# Nanobody replacements against a bacterial multi-ubiquitin domain-containing protein

Target, a bacterial multi-ubiquitin domain-containing protein: MAGPNGRASPAGPNLEAEGGPKMTDTPTLTEERKRPPRTYTITVNEDTEVTLTEHKLTGAEIKAATIDAGAPIQPDFVLSKVLPNGKQRIVPDDKQIHVEDGDEFWAVPGDDNS

Starting nanobody, numbered sequentially along its chain: QVQLQESGGGLVQPGGSLRLSCAASGSISSSFFMGWYRQTPGNQRELVATITSSGTPYYADSLKGRFTISRENAENTVYLQMNSLKPEDTAIYYCKYMLMTEDQIADNYWGQGTQVTVSS

Predicted starting complex, target first:
């Protein structure tokens, strides 16, 4: 995990200080909220930021997380991932893919045979 | 390469109607998604309506009943009929096409946008 807070301070004490929250308390050894789990932030339909705690997800799981984040999409929408060349790759419901911070997706209605 | 041209925007009084057109300049015969989005300053683009290559329409819930999307295959054109317009419908309207070019790869095309202004 990168240094805390995504802030690259000068190589001084700030850079090496991981943790060090001011609000925390006495060390009950491990406070489950002191060190948030690793997360990945993606964007769907340009209007929804989704915070994911898993590196690998299926298309269906990405859409479910997007719905949970408040997007007005439905599970039968077609999910696609924006590629560096501007094209989009369809992500089927049952296909696992790796997600990275900054990944962009579109979830749009498609030709649904059901 | 497909290019898209929106037209039909303009100024209209509340309660009025407009019909937007999105004409594609190239072949769009293979599977594609066609849709209208809109955007106001300082906000993200939001979905308005879509129509699939099979002609199945979908509408954003907030617009249900006031807007109708249709397509004219012979002209490679999609229309958005907007009725009962309200000031909150004021936005730049963009059309979007997705055309499948390879196995599970789509090309995306956006129009330049057409302004719709509903004056109160």
């Amino acid at each position: 995990m990168a240094g805390p807070n995504g802030r690259a301070s000068p190589a001084g004490p700030n850079l090496e200080a991981e943790g060090g929250p001011k609000m925390t308390d006495t060390p009950t050894l491990t406070e489950e909220r002191k060190r948030p789990p690793r997360t990945y932030t993606i964007t769907v339909n340009e209007d929804t930021e989704v915070t994911l705690t898993e590196h690998k997800l299926t298309g269906a799981e990405i859409k479910a997380a997007t719905i949970d984040a408040g997007a007005p999409i439905q599970p039968d929408f077609v999910l696609s991932k924006v590629l560096p060349n501007g094209k989009q790759r369809i992500v089927p419901d049952d296909k696992q893919i790796h997600v990275e911070d900054g990944d962009e997706f579109w979830a749009v209605p498609g030709d649904d045979n059901s | 390469q497909v290019q898209l041209q929106e037209s039909g925007g303009g100024l209209v009084q509340p309660g009025g109607s407009l019909r937007l057109s999105c004409a594609a300049s190239g072949s769009i015969s293979s599977s594609f998604f066609m849709g209208w989005y809109r955007q106001t300053p300082g906000n993200q683009r939001e979905l308005v309506a879509t129509i699939t290559s099979s002609g199945t329409p979908y509408y954003a819930d907030s617009l249900k009943g006031r807007f109708t999307i249709s397509r004219e295959n012979a002209e490679n054109t999609v229309y958005l009929q907007m009725n009962s317009l309200k000031p909150e419908d004021t936005a730049i309207y963009y059309c979007k096409y997705m055309l499948m070019t390879e196995d599970q790869i789509a090309d995306n095309y956006w129009g330049q946008g057409t302004q719709v202004t509903v004056s109160s």

All structures and outcomes described here were computed, and none was tested by experiment.

## Y58S and N108D

The binder carrying Y58S and N108D was predicted to bind far more weakly than the incumbent, the best design so far, which here was the starting nanobody. Tyr58 in CDR2 had lain against the target's Phe77 and Pro109, and Asn108 in CDR3 had touched and hydrogen-bonded to the target's Gln88. The variant had no reliable pose. Losing the ring or adding the charge could have been responsible, and neither replacement was kept.

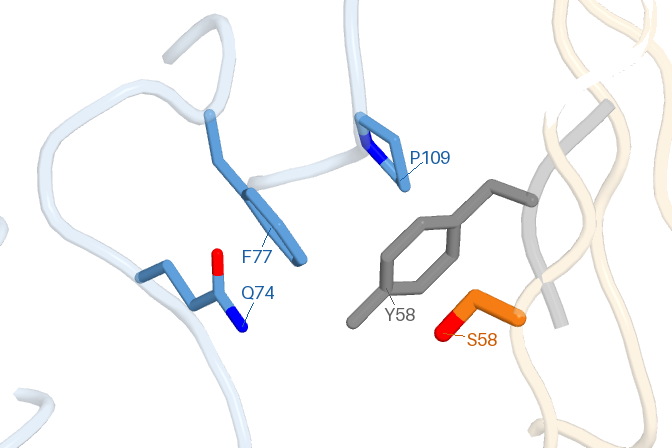
Y58S beside target Gln74, Phe77 and Pro109, with the old side chain gray, the new one orange and target residues blue. The close-ups each come from a single predicted structure, whose polar contacts are dashed; the text goes by what most predictions agree on, which may be fewer bonds.

## F33V and A106N

Following F33V and A106N, predicted binding fell sharply. Phe33 in CDR1 had covered the target's Val108 and Pro109, while Ala106 in CDR3 had formed a backbone-to-backbone hydrogen bond with the target's Gln88. The variant could not be placed with confidence, so the two effects remained unresolved. Both replacements were dropped.

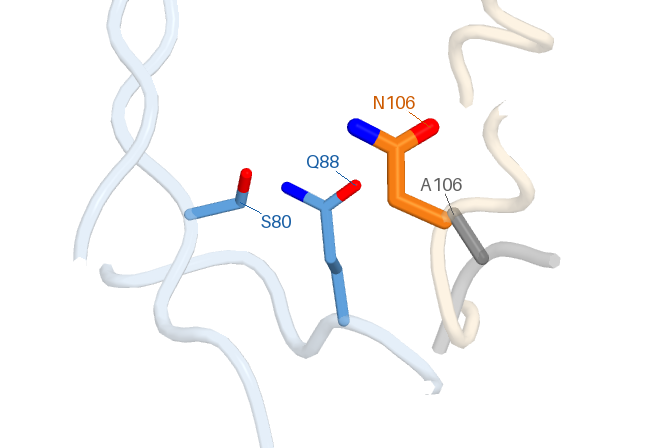
A106N beside target Ser80 and Gln88.

## F33P and I105A

The predicted affinity conferred by F33P and I105A trailed far behind the incumbent's. Ile105 in CDR3 had rested against the target's Lys87 and Arg89, whose long side chains offer nonpolar surface. Alanine would cover less of it, and proline might have distorted CDR1, but no dependable pose emerged to support either explanation. The starting design stayed.

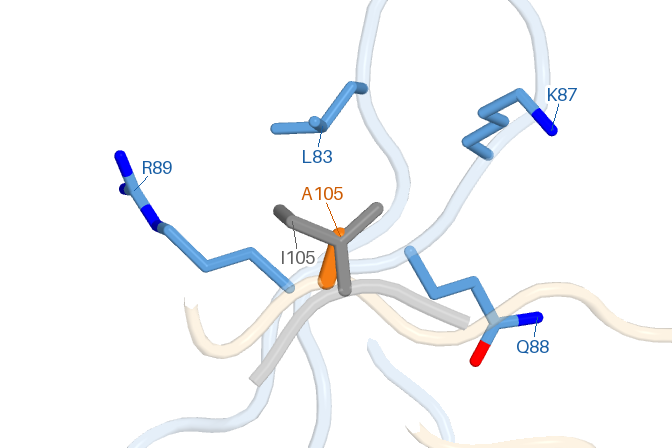
I105A beside target Leu83, Lys87, Gln88 and Arg89.

## S54A

With S54A in place, the incumbent was roughly matched in predicted binding. Ser54 in CDR2 had hydrogen-bonded to the target's Asp111 through both backbone and side chain. Alanine kept the backbone bond, suggesting that the hydroxyl was dispensable. Elsewhere, framework Gln44 lost contact with the target's Asp47. The incumbent retained serine.

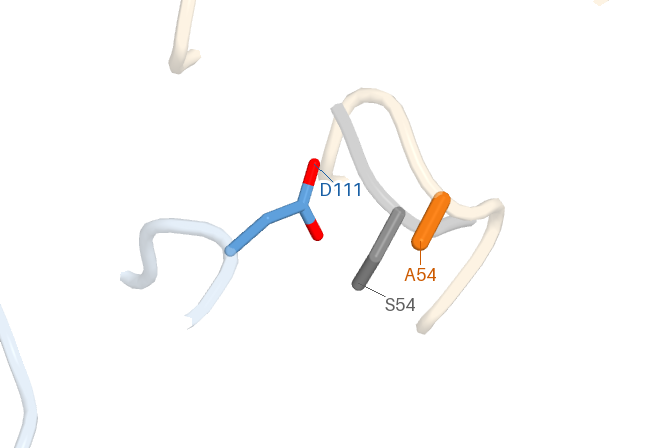
S54A beside target Asp111, with the old binder laid onto the new pose.

## I28V and F33N

The binder carrying I28V and F33N outperformed the incumbent in predicted binding, and both replacements were carried forward. Neither residue at position 28 in CDR1 touched the target steadily. Asn33 kept Phe33's contact with the target's Val108 and exchanged packing on its Pro109 for a hydrogen bond to that residue's backbone.

An amide suits an exposed backbone carbonyl, which could explain the gain, although F33N was never tried alone. The binder's Gln44 again left the target's Asp47, and its Asn108 stopped packing against the target's Gln88 while keeping the hydrogen bond.

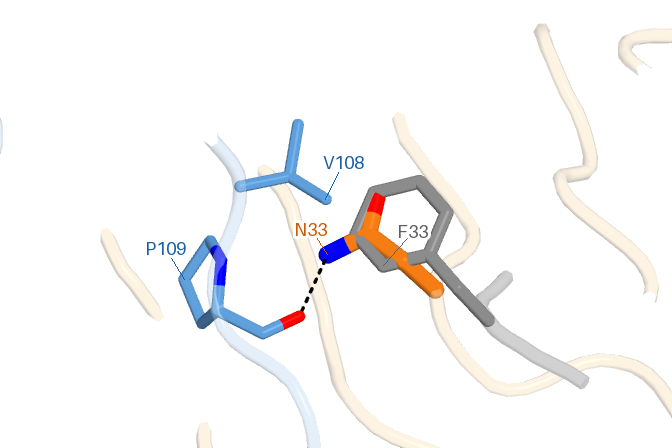
F33N beside target Val108 and Pro109.

## T50S, Y58F and D107R

Following T50S, Y58F and D107R, modelled binding was greatly reduced, and the set was discarded. Thr50 in CDR2 had only grazed the target's Pro109, where the binder's Tyr58 also packed. Asp107 in CDR3 had formed a salt bridge with the target's Lys87, so arginine may have introduced repulsion. Without a credible pose, that could not be separated from the loss of the tyrosine hydroxyl or the threonine methyl.

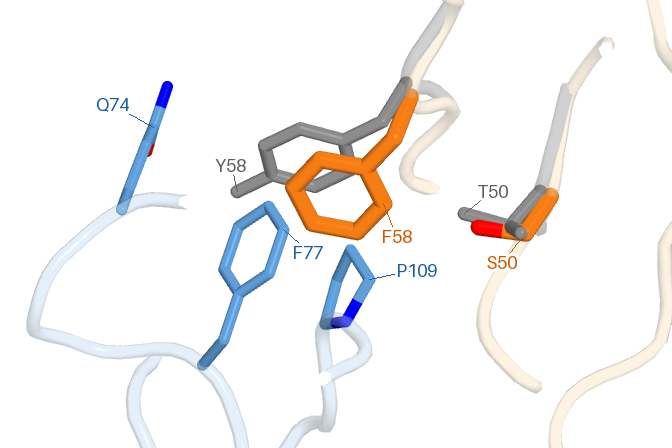
Y58F and T50S beside target Gln74, Phe77 and Pro109, with the variant laid onto the earlier design's pose.

## S54Y, K96M and M98Y

The affinity expected from S54Y, K96M and M98Y fell far short of the incumbent's. Besides Ser54's bonds to the target's Asp111, this trial put two CDR3 contacts at stake: Lys96 on the target's Trp106 and Met98 on its Val108. Two new aromatic rings may have crowded the interface, but the variant's position was too uncertain to tell. None was kept.

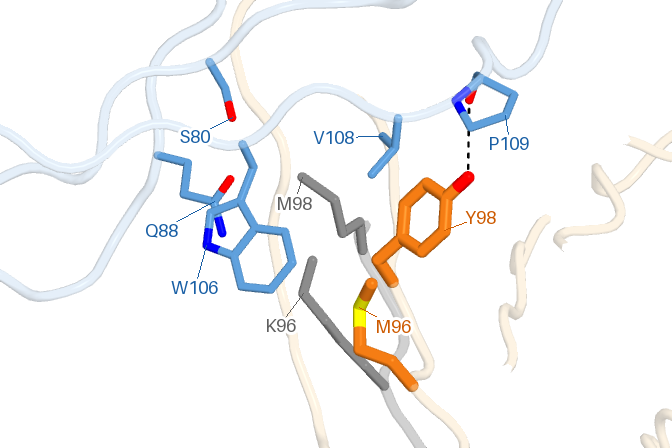
M98Y and K96M beside target Ser80, Gln88, Trp106, Val108 and Pro109.

## S53Y, Q104Y and A106S

Had S53Y, Q104Y and A106S gone ahead, the incumbent would have been much the better binder by prediction. Ser53 in CDR2 had hydrogen-bonded to the target's Asp111. In CDR3, Gln104 and Ala106 had paired backbone to backbone with the target's Ile90 and Gln88, and Gln104 also leaned on Ile90. Both regions changed at once and no clear pose resulted, leaving the cause open.

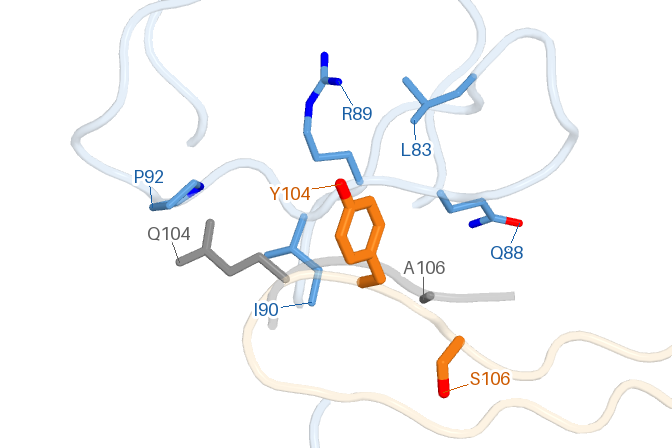
Q104Y and A106S beside target Leu83, Gln88, Arg89, Ile90 and Pro92.

## A106E

The binder carrying A106E alone badly underperformed the incumbent in predicted binding and was set aside. Glutamate could in principle have kept alanine's backbone bond to the target's Gln88, yet no trustworthy pose was found. The side chain was therefore the likely problem, perhaps because it put a charge beside the target's nonpolar Ile90.

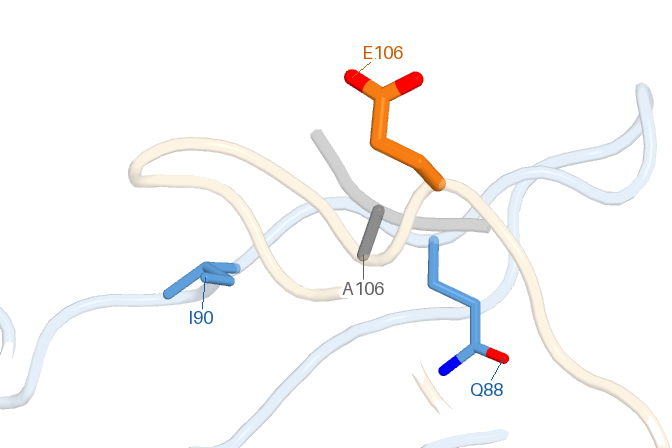
A106E beside target Gln88 and Ile90.

## Y58Q

Following Y58Q, predicted binding dropped steeply and the pose became uncertain, so tyrosine stayed. This trial isolated the binder's position 58. A flexible, polar glutamine probably could not replace the flat surface that tyrosine had presented to the target's Phe77 and Pro109.

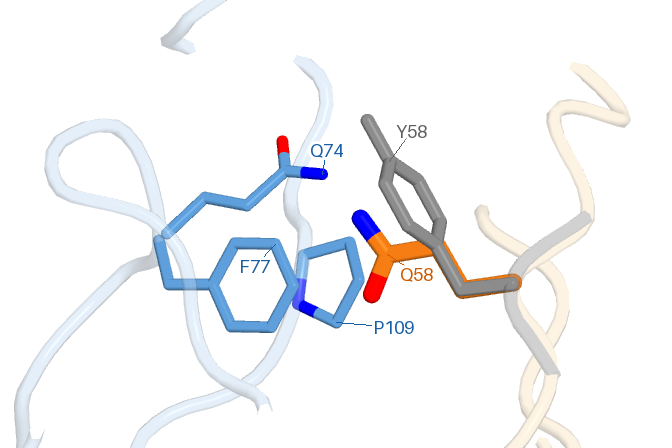
Y58Q beside target Gln74, Phe77 and Pro109, with the variant laid onto the earlier design's pose.

## F32G and N108V

The computed affinity conferred by F32G and N108V lay far below the incumbent's. Phe32 in CDR1 had packed against the target's Val78, and the binder's Asn108 had hydrogen-bonded to the target's Gln88. Glycine has no side chain to pack and valine none that can hydrogen-bond, so either could have contributed. The variant found no settled placement and was dropped.

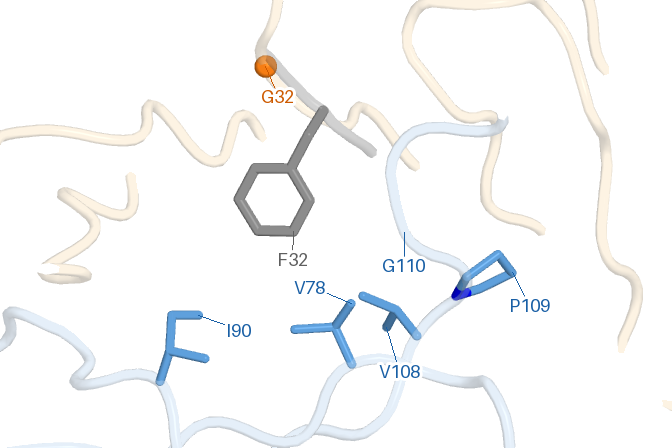
F32G beside target Val78, Ile90, Val108, Pro109 and Gly110.

## F32Y

Had F32Y been adopted, the incumbent would have remained far ahead in predicted binding. A single added hydroxyl was enough to leave the pose unreliable. Phe32 had sat against the target's Val78, and this nonpolar site may have lacked either room or a hydrogen-bond partner for the hydroxyl.

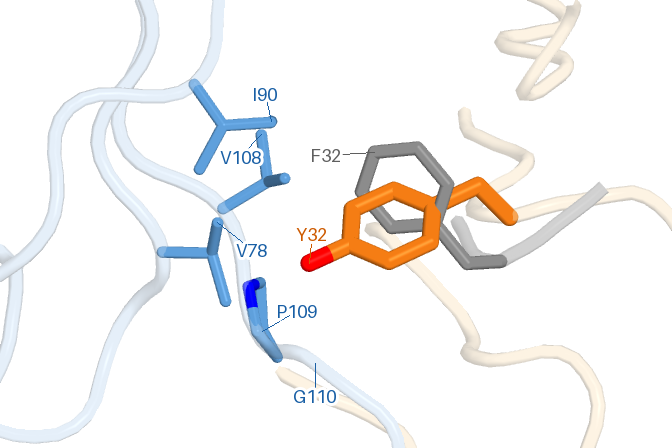
F32Y beside target Val78, Ile90, Val108, Pro109 and Gly110.

## Y58L, Q104T and D107Y

The binder carrying Y58L, Q104T and D107Y was predicted to perform far worse than the incumbent and was rejected. It gave up the ring against the target's Phe77 and Pro109, shortened the side chain on its Ile90 and removed the salt-bridge partner of its Lys87. The result agreed with the sensitivity of the binder's position 58, but no convincing pose was available and no replacement could be singled out.

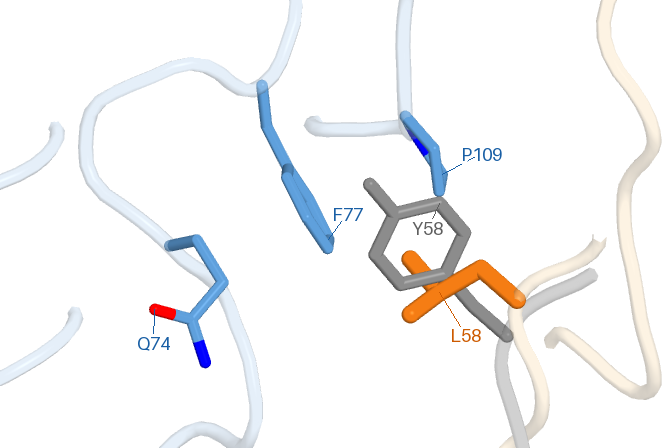
Y58L beside target Gln74, Phe77 and Pro109.

## S54W, Y58S and K96R

Following S54W, Y58S and K96R, expected binding was much reduced, and the incumbent stood. Tryptophan brought bulk to where Ser54 had bonded with the target's Asp111, and arginine altered the side chain lying on the target's Trp106. The variant lacked a firm pose. Because losing the binder's Tyr58 might alone have sufficed, the trial said little about the other two positions.

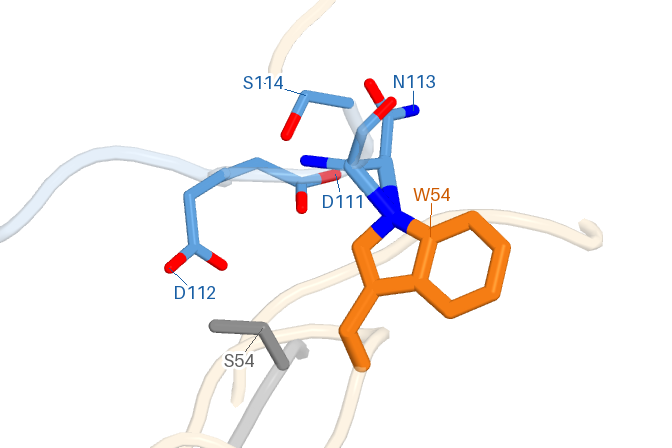
S54W beside target Asp111, Asp112, Asn113 and Ser114.

## A106L

The predicted affinity conferred by A106L exceeded that of the incumbent, and the replacement was carried forward. Leu106 preserved the backbone bond to the target's Gln88 and added packing against its Ile90. The binder's Phe32 also gained contact with the target's Gly110, and its Asn108 packed against the target's Gln88 again.

Set beside A106E, this suggested that the site had room for a larger side chain and favored a nonpolar one.

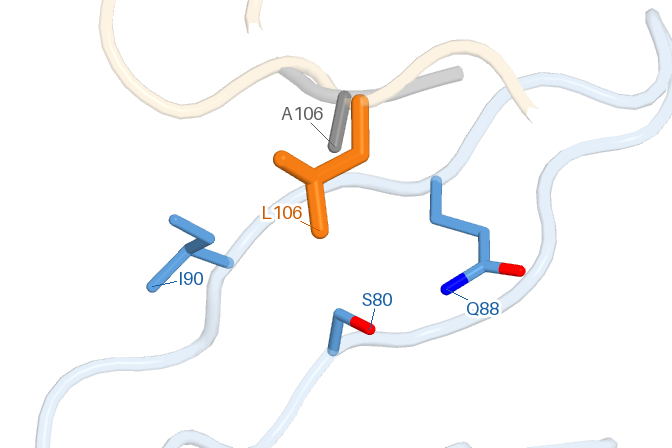
A106L beside target Ser80, Gln88 and Ile90.

## N33R and T52V

Had N33R and T52V gone ahead, the new incumbent would have been by far the stronger predicted binder. Asn33 had bonded to the backbone of the target's Pro109. Thr52 in CDR2 had packed on the target's Pro109 and Gly110 and hydrogen-bonded to its Asp111. Valine has threonine's shape without the hydroxyl, and arginine is much longer than asparagine. Either might have upset the fit to this loop, but the variant could not be positioned reliably.

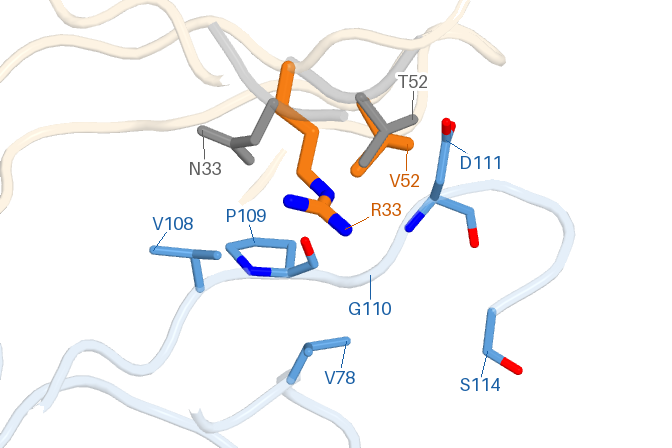
N33R and T52V beside target Val78, Val108, Pro109, Gly110, Asp111 and Ser114.

## S31I, M100R and D107Q

The binder carrying S31I, M100R and D107Q outperformed the incumbent in modelled binding, and all three were retained. Position 31 in CDR1 had no lasting target contact before or after. In CDR3, Arg100 only brushed the target's Ile90, where methionine had packed, and Gln107 rested against the target's Lys87 in place of the salt bridge.

The binder's Met98 gained contact with the target's Trp106, while its Gln104 and Asn108 lost their packing on the target's Ile90 and Gln88, respectively. These contacts did not readily explain the improvement, though they indicated that the salt bridge was not essential.

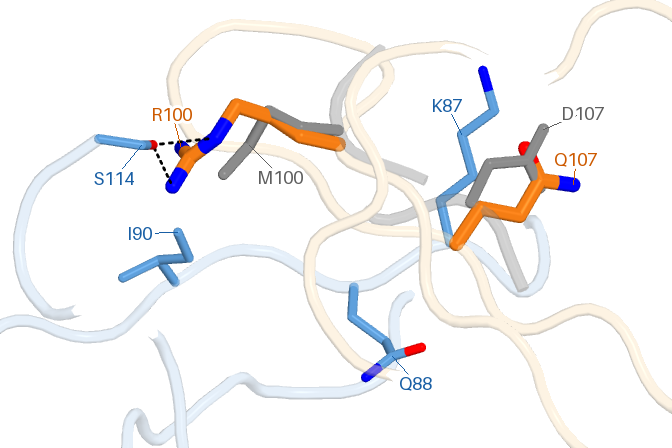
D107Q and M100R beside target Lys87, Gln88, Ile90 and Ser114.

## N108F

Following N108F, predicted binding was reduced, and asparagine was kept. Phenylalanine packed against the target's Gln88 but could not make the hydrogen bond that Asn108 had provided. The binder's Met98 also lost contact with the target's Trp106. The added packing apparently did not compensate for these losses.

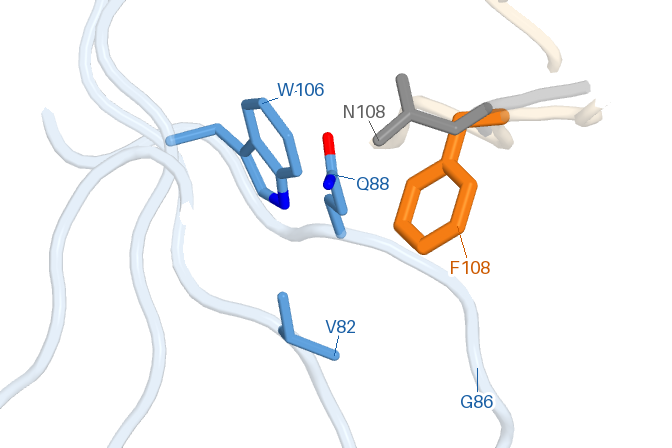
N108F beside target Val82, Gly86, Gln88 and Trp106.

## The final design and what the target wants

The best design carried I28V, S31I, F33N, M100R, A106L and D107Q. It had a confidently modelled interface and was predicted to bind far better than the starting nanobody.

Final sequence: QVQLQESGGGLVQPGGSLRLSCAASGSVSSIFNMGWYRQTPGNQRELVATITSSGTPYYADSLKGRFTISRENAENTVYLQMNSLKPEDTAIYYCKYMLRTEDQILQNYWGQGTQVTVSS

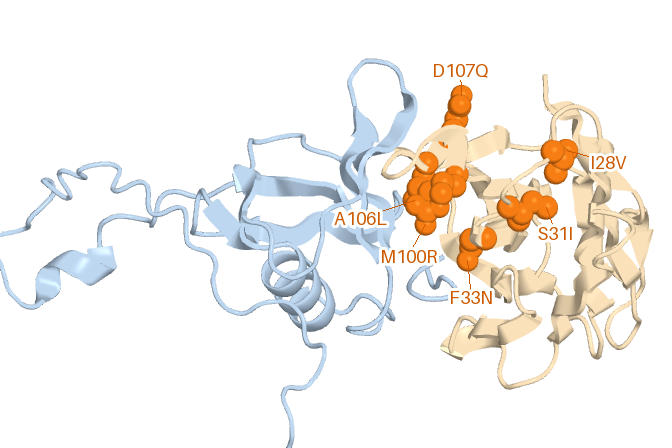
The whole final complex, with the target pale blue, the binder pale orange and side chains that differ from the start as orange spheres.

Around the target's Phe77, Val78 and Val108 to Gly110, the predictions favored two aromatic binder residues, Phe32 and Tyr58. In the final model, Tyr58 also hydrogen-bonded to the backbone of the target's Pro72. Compact polar residues accompanied them: Asn33 bonded to the backbone of the target's Pro109, and Thr52, Ser53 and Ser54 to its Asp111. Alanine was tolerated at binder position 54.

Along the target's Lys87 to Ile90 strand, the predictions favored backbone pairing through binder positions 104 and 106, with nonpolar leucine at 106 and a hydrogen-bonding asparagine at 108. The binder's Ile105 and Gln107 added packing. The target's Trp106 was covered by the binder's Tyr37, Lys96, Met98 and Trp110, and the binder's Arg45 formed a salt bridge with the target's Glu46, although none of these was varied alone.

The clearest replacements to avoid, each predicted to weaken binding by itself, were F32Y, Y58Q, A106E and, less severely, N108F. Bulky residues at binder positions 53 and 54 also appeared only in poorly ranked designs, but always with other replacements, so the case against them was weaker.